Designing an antibody against a DUF4926 domain-containing protein

A lone tryptophan stands in a helix of this DUF4926 domain-containing protein, next to an arginine and near strands bearing greasy side chains. The starting antibody Fv is modelled against this patch.

Target sequence: MNLLQAYEVVDSIYLLILDSAGKKALVVDTTDNGSVALLFETYEEETKVLNIAYNDRWNAIEVTVGVE

Starting antibody: VH: EVQLVESGGGLVQPGGSLRLSCAASGFTLRYYIMSWVRQAPGKGLEWVATISPIGDKTYYLDSVKGRFTISRDSSKNTLYLQMNSLRAEDTAVYYCAPEFPGGFDYWGQGTLVTVSS VL: DIQMTQSPSSLSASVGDRVTITCKASQNIKKYLAWYQQKPGKAPKTLIYLASNLATGVPSRFSGSGSGTDFTLTISSLQPEDFATYFCLQTYSDPLTFGQGTKVEIK

Modelled complex:
Amino acid sequence: MNLLQAYEVVDSIYLLILDSAGKKALVVDTTDNGSVALLFETYEEETKVLNIAYNDRWNAIEVTVGVE
Amino acid sequence: EVQLVESGGGLVQPGGSLRLSCAASGFTLRYYIMSWVRQAPGKGLEWVATISPIGDKTYYLDSVKGRFTISRDSSKNTLYLQMNSLRAEDTAVYYCAPEFPGGFDYWGQGTLVTVSS
Amino acid sequence: DIQMTQSPSSLSASVGDRVTITCKASQNIKKYLAWYQQKPGKAPKTLIYLASNLATGVPSRFSGSGSGTDFTLTISSLQPEDFATYFCLQTYSDPLTFGQGTKVEIK
């Protein structure tokens, strides 16, 4: 699964994006075009998704992406 | 370059108020979860408060609920902590930091709050 | 609240020694643990996030391991600049809680 595919199927106002280095933590407001634009300026659409989980603390979907 | 600068600390009597500021540069505060963490002199670290990116959710350490208010002003790229009804045990260096599920990424240099009669 | 207990509270070691610091959570926190280094008069610095991931710019002699309740920070070959206090943090649930710290002193 790539990042665009994950984005298209997630039904959540917020996404928490973690990269494999963990230094970047991006909070995506899926209702805000600027926030979504920042997501795809930061990671390519074809970026591999390593994990999808629910984050109870933030009531949001947590997507871990692979970066090299 | 990412930079966080805390300010607004000082000496205040018990029951007094202070407003801390955290000015961010090199990133847009609006897109990040932000937190305040404090450290009493010679003591360990203690989480104080967290705010969601748009400000719709806030979380507080129980001992500061009702006294402290975390807020942000996106137009100034600045995070705030309004501290009311200050107590001696609130004496600490206060740091701001962006938060992610795996921890805090950057830390400011801190601003000292001293509550003393 | 989740209590984080670090061991030891302090240690003395020589340059070149392997140093191990442990952190135990009072309940399962999965992988949601970070390690920080703090030198006197300075802000904390991130070493490890999500139990085992090395933060950018952190020397490879630092490593983290563990999941669930038992976590370890290892310094494979202690250097003079590693003289500091080390803290763990759980980010699994509110309130976020830190361990009490481990002071590393060089002989």
């Amino acid at each position: 699964m790539n990042l665009l595919q994950a984005y298209e199927v997630v039904d959540s106002i917020y996404l928490l994006i973690l990269d494999s280095a963990g230094k970047k933590a991006l909070v995506v407001d899926t209702t805000d075009n600027g926030s979504v634009a920042l997501l795809f300026e930061t990671y390519e659409e074809e970026t591999k998704v390593l994990n999808i989980a629910y984050n109870d603390r933030w009531n949001a979907i947590e997507v871990t992406v692979g970066v090299e | 370059e990412v930079q966080l600068v805390e300010s607004g600390g000082g000496l205040v009597q018990p029951g007094g108020s202070l407003r801390l500021s955290c000015a961010a540069s090199g990133f847009t505060l609006r897109y990040y979860i932000m937190s305040w963490v404090r450290q009493a002199p010679g003591k360990g670290l203690e989480w104080v408060a967290t705010i969601s990116p748009i400000g719709d959710k806030t979380y507080y350490l129980d001992s500061v609920k009702g006294r402290f208010t975390i807020s942000r002003d996106s137009s100034k790229n600045t995070l705030y902590l309004q501290m009311n009804s200050l107590r001696a045990e609130d004496t600490a260096v206060y740091y701001c930091a962006p938060e992610f599920p795996g921890g805090f990424d950057y830390w400011g240099q801190g601003t000292l709050v001293t509550v003393s009669s | 609240d989740i209590q984080m207990t670090q061991s030891p509270s302090s240690l003395s070691a020589s340059v070149g020694d392997r140093v191990t610091i442990t952190c135990k959570a009072s309940q399962n926190i999965k992988k949601y643990l970070a390690w920080y280094q703090q030198k006197p008069g300075k802000a904390p610095k991130t070493l490890i996030y999500l139990a085992s991931n090395l933060a950018t710019g952190v020397p490879s002699r630092f490593s983290g391991s563990g999941s669930g309740t038992d976590f370890t920070l290892t310094i494979s070959s202690l250097q003079p600049e590693d003289f500091a206090t080390y803290f763990c943090l759980q980010t699994y649930s509110d309130p976020l809680t830190f361990g009490q710290g481990t002071k590393v002193e060089i002989k």

Every structure and every effect on binding here is a computer prediction, not a measurement. Numbering runs sequentially along each chain rather than following an antibody scheme. Each trial is compared with the template, the best design so far.

Q: Heavy-chain I33 rests on target V27 and W58, K57 grazes target W58, and F100 lies against target L18 and A25. What comes of I to L at position 33, K to R at 57 and F to Y at 100?

A: A large predicted gain makes this the template. The pose shifts. Heavy-chain L33 meets target R57 and W58, heavy-chain R57 hydrogen-bonds to the target D56 backbone, and heavy-chain Y100 lies along target K24 to V27, bonding to the backbone. These polar anchors may help, though the mutations share the credit.

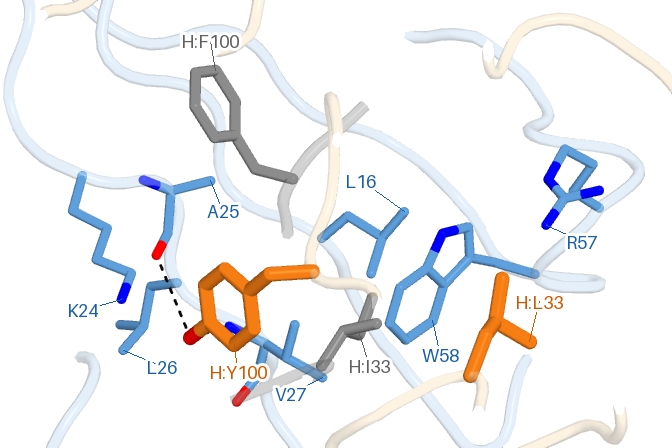
Heavy-chain F to Y at 100 and I to L at 33 near target A25, V27 and W58, with old side chains gray, new ones orange and target residues blue. Only one of the repeated predictions is pictured each time, with dashes for its possible hydrogen bonds; the text goes by what most predictions agree on, which may be fewer bonds.

Q: Heavy-chain P101 nestles among target L16, A25, V27 and W58. What if the heavy chain takes P to F at position 101, with L to A at 33 and Y to V at 100, the residues just placed?

A: This is expected to be a much weaker binder, and no reliable pose emerges. Shrinking two contact residues while enlarging a snug one probably spoils the fit.

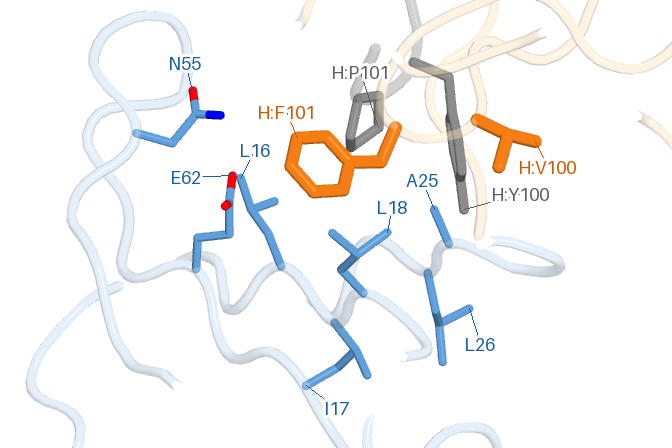
Heavy-chain P to F at 101 and Y to V at 100 near target L16, L18 and A25.

Q: Heavy-chain Y31 touches target V27, and heavy-chain E99 forms a salt bridge with target R57. How do Y to F at position 31 and E to D at 99 fare?

A: They bring a large predicted loss. The pose moves, carrying heavy-chain F31 to target G34, S35 and L38. The salt bridge survives, but the shorter aspartate may pull the antibody out of place to keep it.

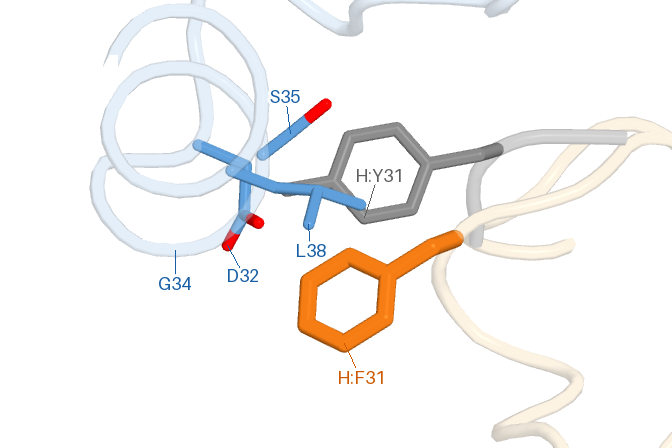
Heavy-chain Y to F at 31 near target G34, S35 and L38, with the old binder laid onto the new pose.

Q: Suppose heavy-chain Y to F at position 31 comes instead with D to E at 105, where the aspartate pairs with target K24?

A: The pair is predicted to boost binding and joins the template. Heavy-chain F31 touches target V27 and S35, and heavy-chain E105 keeps the salt bridge, perhaps at a more comfortable reach. This casts suspicion on the aspartate at 99 in the previous trial.

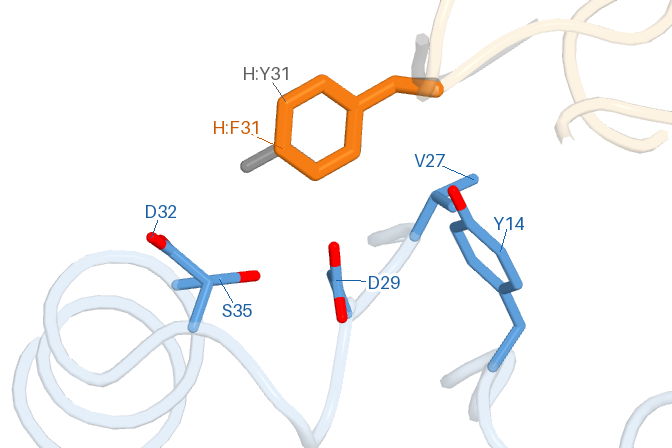
Heavy-chain Y to F at 31 near target V27, D29 and S35.

Q: Light-chain Y49 leans on target K24, and light-chain D94 pairs with target R57. What follows from Y to N at position 49 and D to E at 94?

A: Predicted binding is about unchanged, so the template stays. Light-chain N49 loses contact, but light-chain N53 takes over at the lysine and E94 still pairs with the arginine, which may explain the tie.

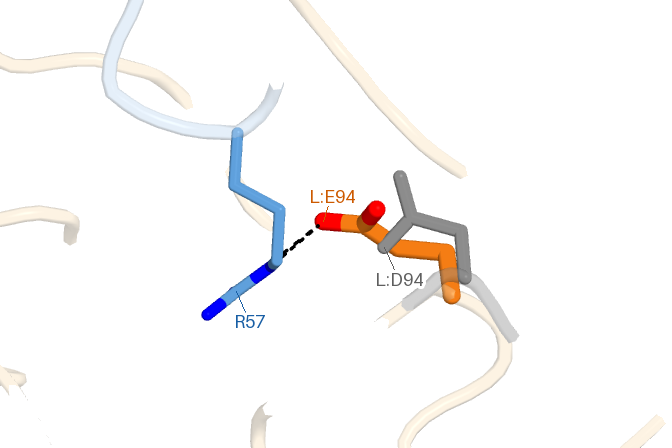
Light-chain D to E at 94 beside target R57.

Q: Target R57 pairs with heavy-chain E99 and is brushed by light-chain T91. What about heavy-chain E to V at position 99 with light-chain T to E at 91?

A: The predicted loss is large, and the pose becomes uncertain. An acid on the other chain apparently cannot stand in for the original.

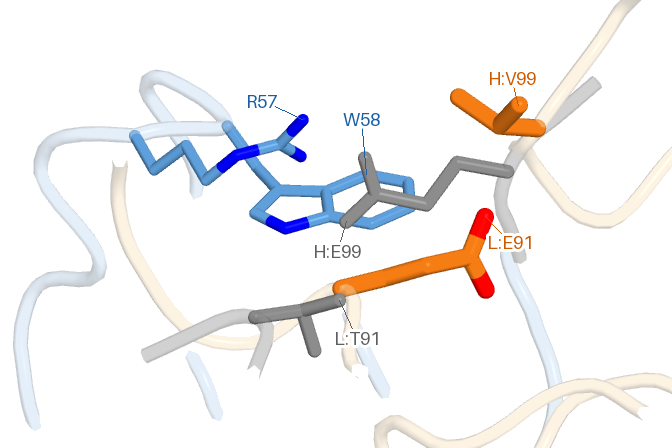
Heavy-chain E to V at 99 and light-chain T to E at 91 near target R57 and W58.

Q: Heavy-chain R57 hydrogen-bonds to target Y54, D56 and N59, heavy-chain Y100 to the target backbone, and light-chain Y32 to target N55 and E62. What happens with heavy-chain R to N at position 57 and Y to S at 100, plus light-chain Y to F at 32?

A: They are predicted to diminish binding sharply, leaving no dependable pose. Asparagine and serine probably fall short of their partners, and phenylalanine lacks the bonding hydroxyl.

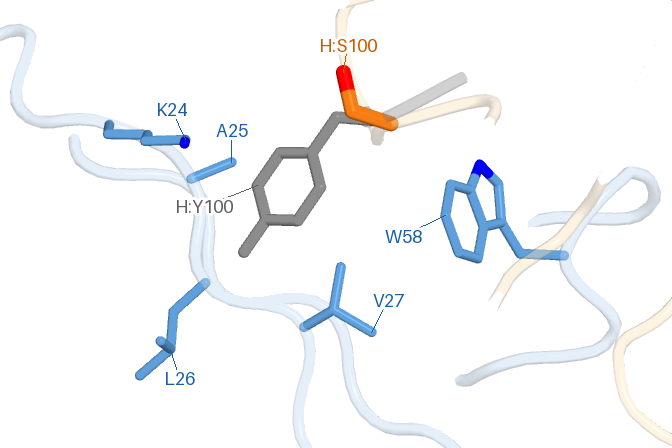
Heavy-chain Y to S at 100 near target K24 to V27, with the variant laid onto the template's pose.

Q: Heavy-chain P53 sits against target Y14 and W58. How does P to L at position 53 do alongside light-chain Y to N at 49, which replaces the ring on target K24?

A: This is expected to be a stronger binder and becomes the template. Heavy-chain L53 touches the same rings, plausibly covering them better. It is the likelier contributor, since light-chain N49 has no lasting contact and featured in the earlier tie.

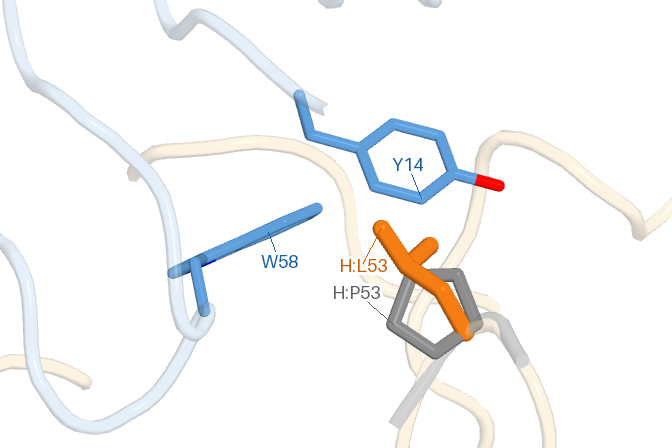
Heavy-chain P to L at 53 beside target Y14 and W58.

Q: Light-chain N53 touches target K24 and bonds to the target G22 backbone. What does N to F at position 53 do there, together with heavy-chain L to F at 53, beside target Y14 and W58?

A: The result is a predicted loss. Heavy-chain F53 keeps its neighbours, while light-chain F53 spreads over target S20, K23 and K24 without the hydrogen bond. Heavy-chain Y100 and E105 both lose target K24, suggesting that the ring disturbs this lysine.

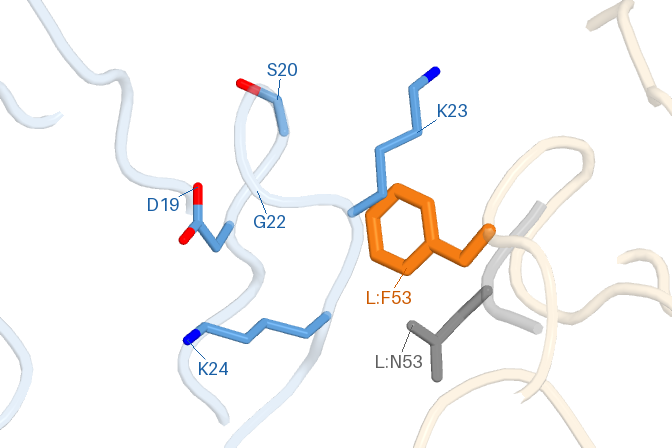
Light-chain N to F at 53 near target S20, G22, K23 and K24.

Q: Heavy-chain Y59 and light-chain Y92 only skim target R57. What about Y to F at both positions?

A: No real change is predicted, and the template stands. Neither phenylalanine makes a firm contact, so the hydroxyls seem dispensable here.

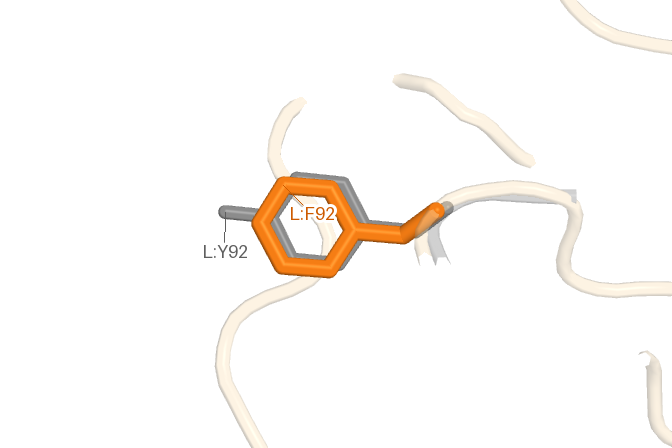
Light-chain Y to F at 92, with no target residue near enough to draw.

Q: Heavy-chain Y100 covers target K24 to V27, and light-chain T91 brushes target R57. What comes of Y to R at position 100 and T to I at 91?

A: They are predicted to diminish binding. Light-chain I91 rests on the target arginine. Heavy-chain R100 bonds to the target A25 backbone, but gives up the ring's packing and brings positive charge near target K24, a likely repulsion.

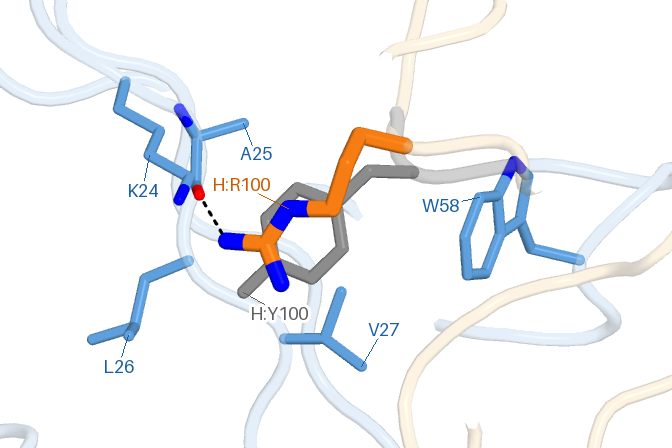
Heavy-chain Y to R at 100 near target K24 to V27.

Q: Heavy-chain L33 touches target R57 and W58, and light-chain K30 pairs with target E62. How do L to V at position 33 and K to R at 30 fare?

A: A much weaker binder is expected. Light-chain R30 keeps the salt bridge, while heavy-chain V33 reaches only the tryptophan. Valine may be too short, but the contacts hardly explain so large a drop.

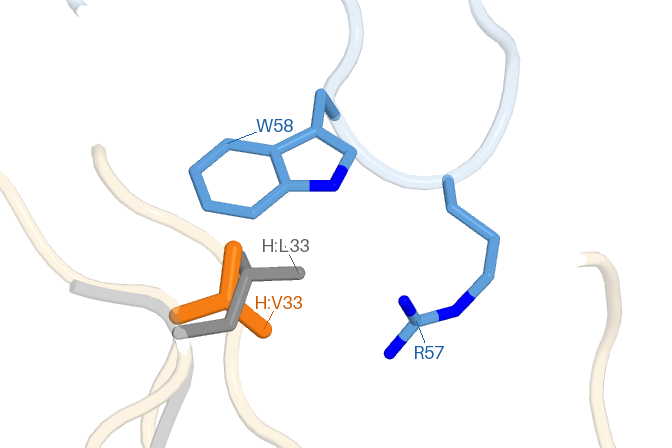
Heavy-chain L to V at 33 beside target R57 and W58.

Q: Heavy-chain Y100 and E105 both engage target K24, while light-chain S52 and Y92 graze target G22 and R57 respectively. What follows from heavy-chain Y to L at position 100 and E to W at 105, with light-chain S to Y at 52 and Y to P at 92?

A: A large loss is predicted. Heavy-chain L100 touches only the lysine, and the other new residues contribute little contact. Losing both the backbone bond and the salt bridge probably matters.

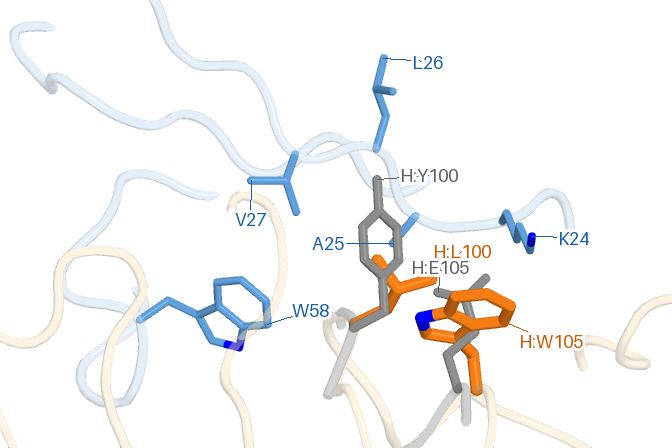
Heavy-chain Y to L at 100 and E to W at 105 near target K24 to V27.

Q: Heavy-chain L29, M34 and T58 have no lasting target contact, and light-chain D94 pairs with target R57. What about L to F at position 29, M to L at 34, T to I at 58 and D to E at 94?

A: This predicted gain is carried into the template. Light-chain E94 both pairs with and lies against the arginine, as it did in the earlier tie. The other three stay off the target and may adjust the loops, but the contacts leave the cause open.

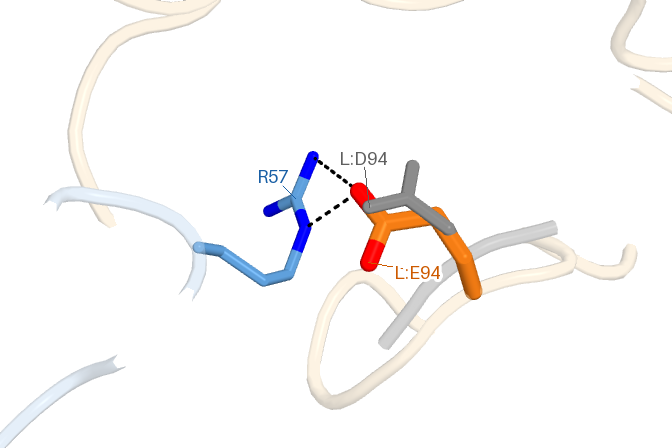
Light-chain D to E at 94 beside target R57.

Q: Heavy-chain F31 touches target V27 and D29, P101 sits by target L16 and W58, and E105 pairs with target K24. What happens with F to Y at position 31, P to F at 101 and E to D at 105, plus N to Y at the contact-free light-chain position 49?

A: Binding is predicted to diminish greatly. Heavy-chain Y31 bonds to target S35, F101 trades target V27 for E62, and D105 loses its salt bridge. Light-chain Y49 skims target K23. Three mutations restore residues of earlier templates, so the bulky F101 is the main suspect.

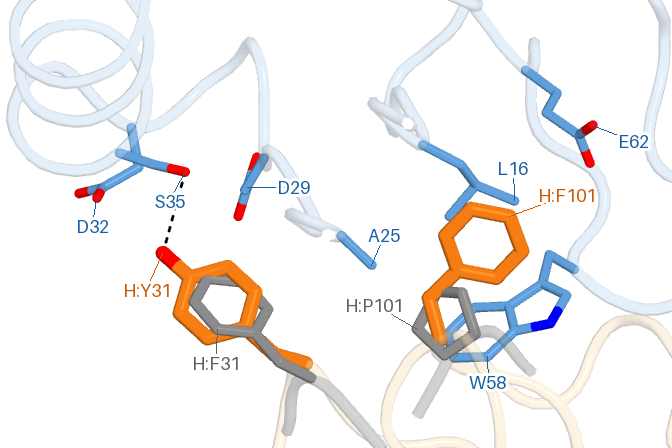
Heavy-chain P to F at 101 and F to Y at 31 near target L16, S35, W58 and E62.

Q: Heavy-chain R57 bonds to target Y54 and D56, heavy-chain Y100 holds target K24 and V27, and light-chain S52 grazes target G22. What do R to L at position 57, Y to D at 100 and S to G at 52 bring?

A: They bring a large predicted loss. Heavy-chain L57 makes only glancing contact, and light-chain G52 none. Heavy-chain D100 pairs with the lysine, which apparently cannot repay the lost packing and hydrogen bonds.

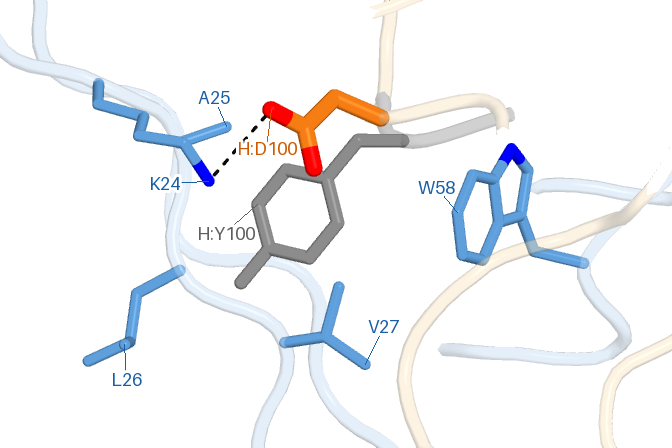
Heavy-chain Y to D at 100 near target K24 to V27.

Q: Heavy-chain F31 lies on target V27 and D29, Y59 bonds to target D56, and P101 fills its greasy niche. How do F to W at position 31, Y to Q at 59 and P to S at 101 fare?

A: This is expected to be a far weaker binder. Heavy-chain W31 also reaches target Y14, Q59 loses contact, and S101 swaps the proline's packing for a bond to the target K24 backbone. Heavy-chain Y100 loses its backbone bond and E105 its salt bridge, hinting that proline shapes this loop.

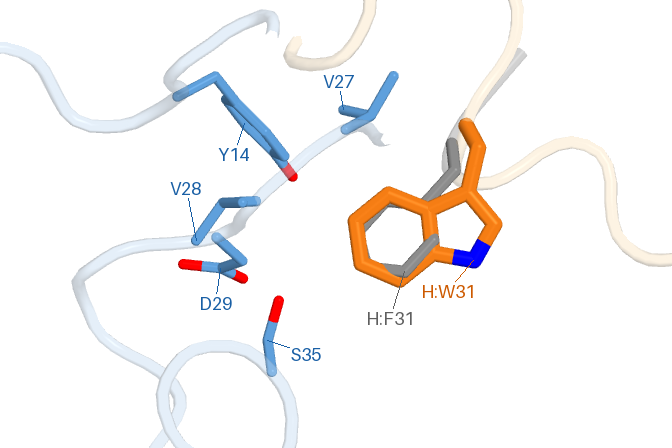
Heavy-chain F to W at 31 near target Y14, V27 and D29.

The best design is the template from trial 14, expected to be a much stronger binder than the start. It carries heavy-chain F29, F31, L33, L34, L53, R57, I58, Y100 and E105, with light-chain N49 and E94.

Final antibody: VH: EVQLVESGGGLVQPGGSLRLSCAASGFTFRFYLLSWVRQAPGKGLEWVATISLIGDRIYYLDSVKGRFTISRDSSKNTLYLQMNSLRAEDTAVYYCAPEYPGGFEYWGQGTLVTVSS VL: DIQMTQSPSSLSASVGDRVTITCKASQNIKKYLAWYQQKPGKAPKTLINLASNLATGVPSRFSGSGSGTDFTLTISSLQPEDFATYFCLQTYSEPLTFGQGTKVEIK

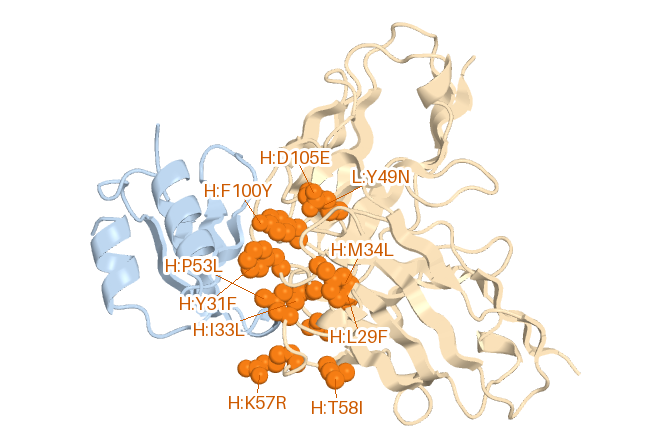
The final complex, with the target pale blue, the antibody pale orange and side chains that differ from the start as orange spheres.

The predictions favor covering target Y14, L16, V27 and W58 with well-fitted nonpolar side chains: heavy-chain F31, L33, L53 and P101. They favor tyrosine at heavy-chain 100, which combines packing with a bond to the target backbone. Around this core they favor matched charges: heavy-chain E99 and light-chain E94 for target R57, heavy-chain E105 for target K24, and heavy-chain R57 for target D56. Though the mutations were tested in groups, the predictions argue against shortening heavy-chain 33, 57 or 99, replacing heavy-chain Y100 or P101, and placing positive charge near target K24.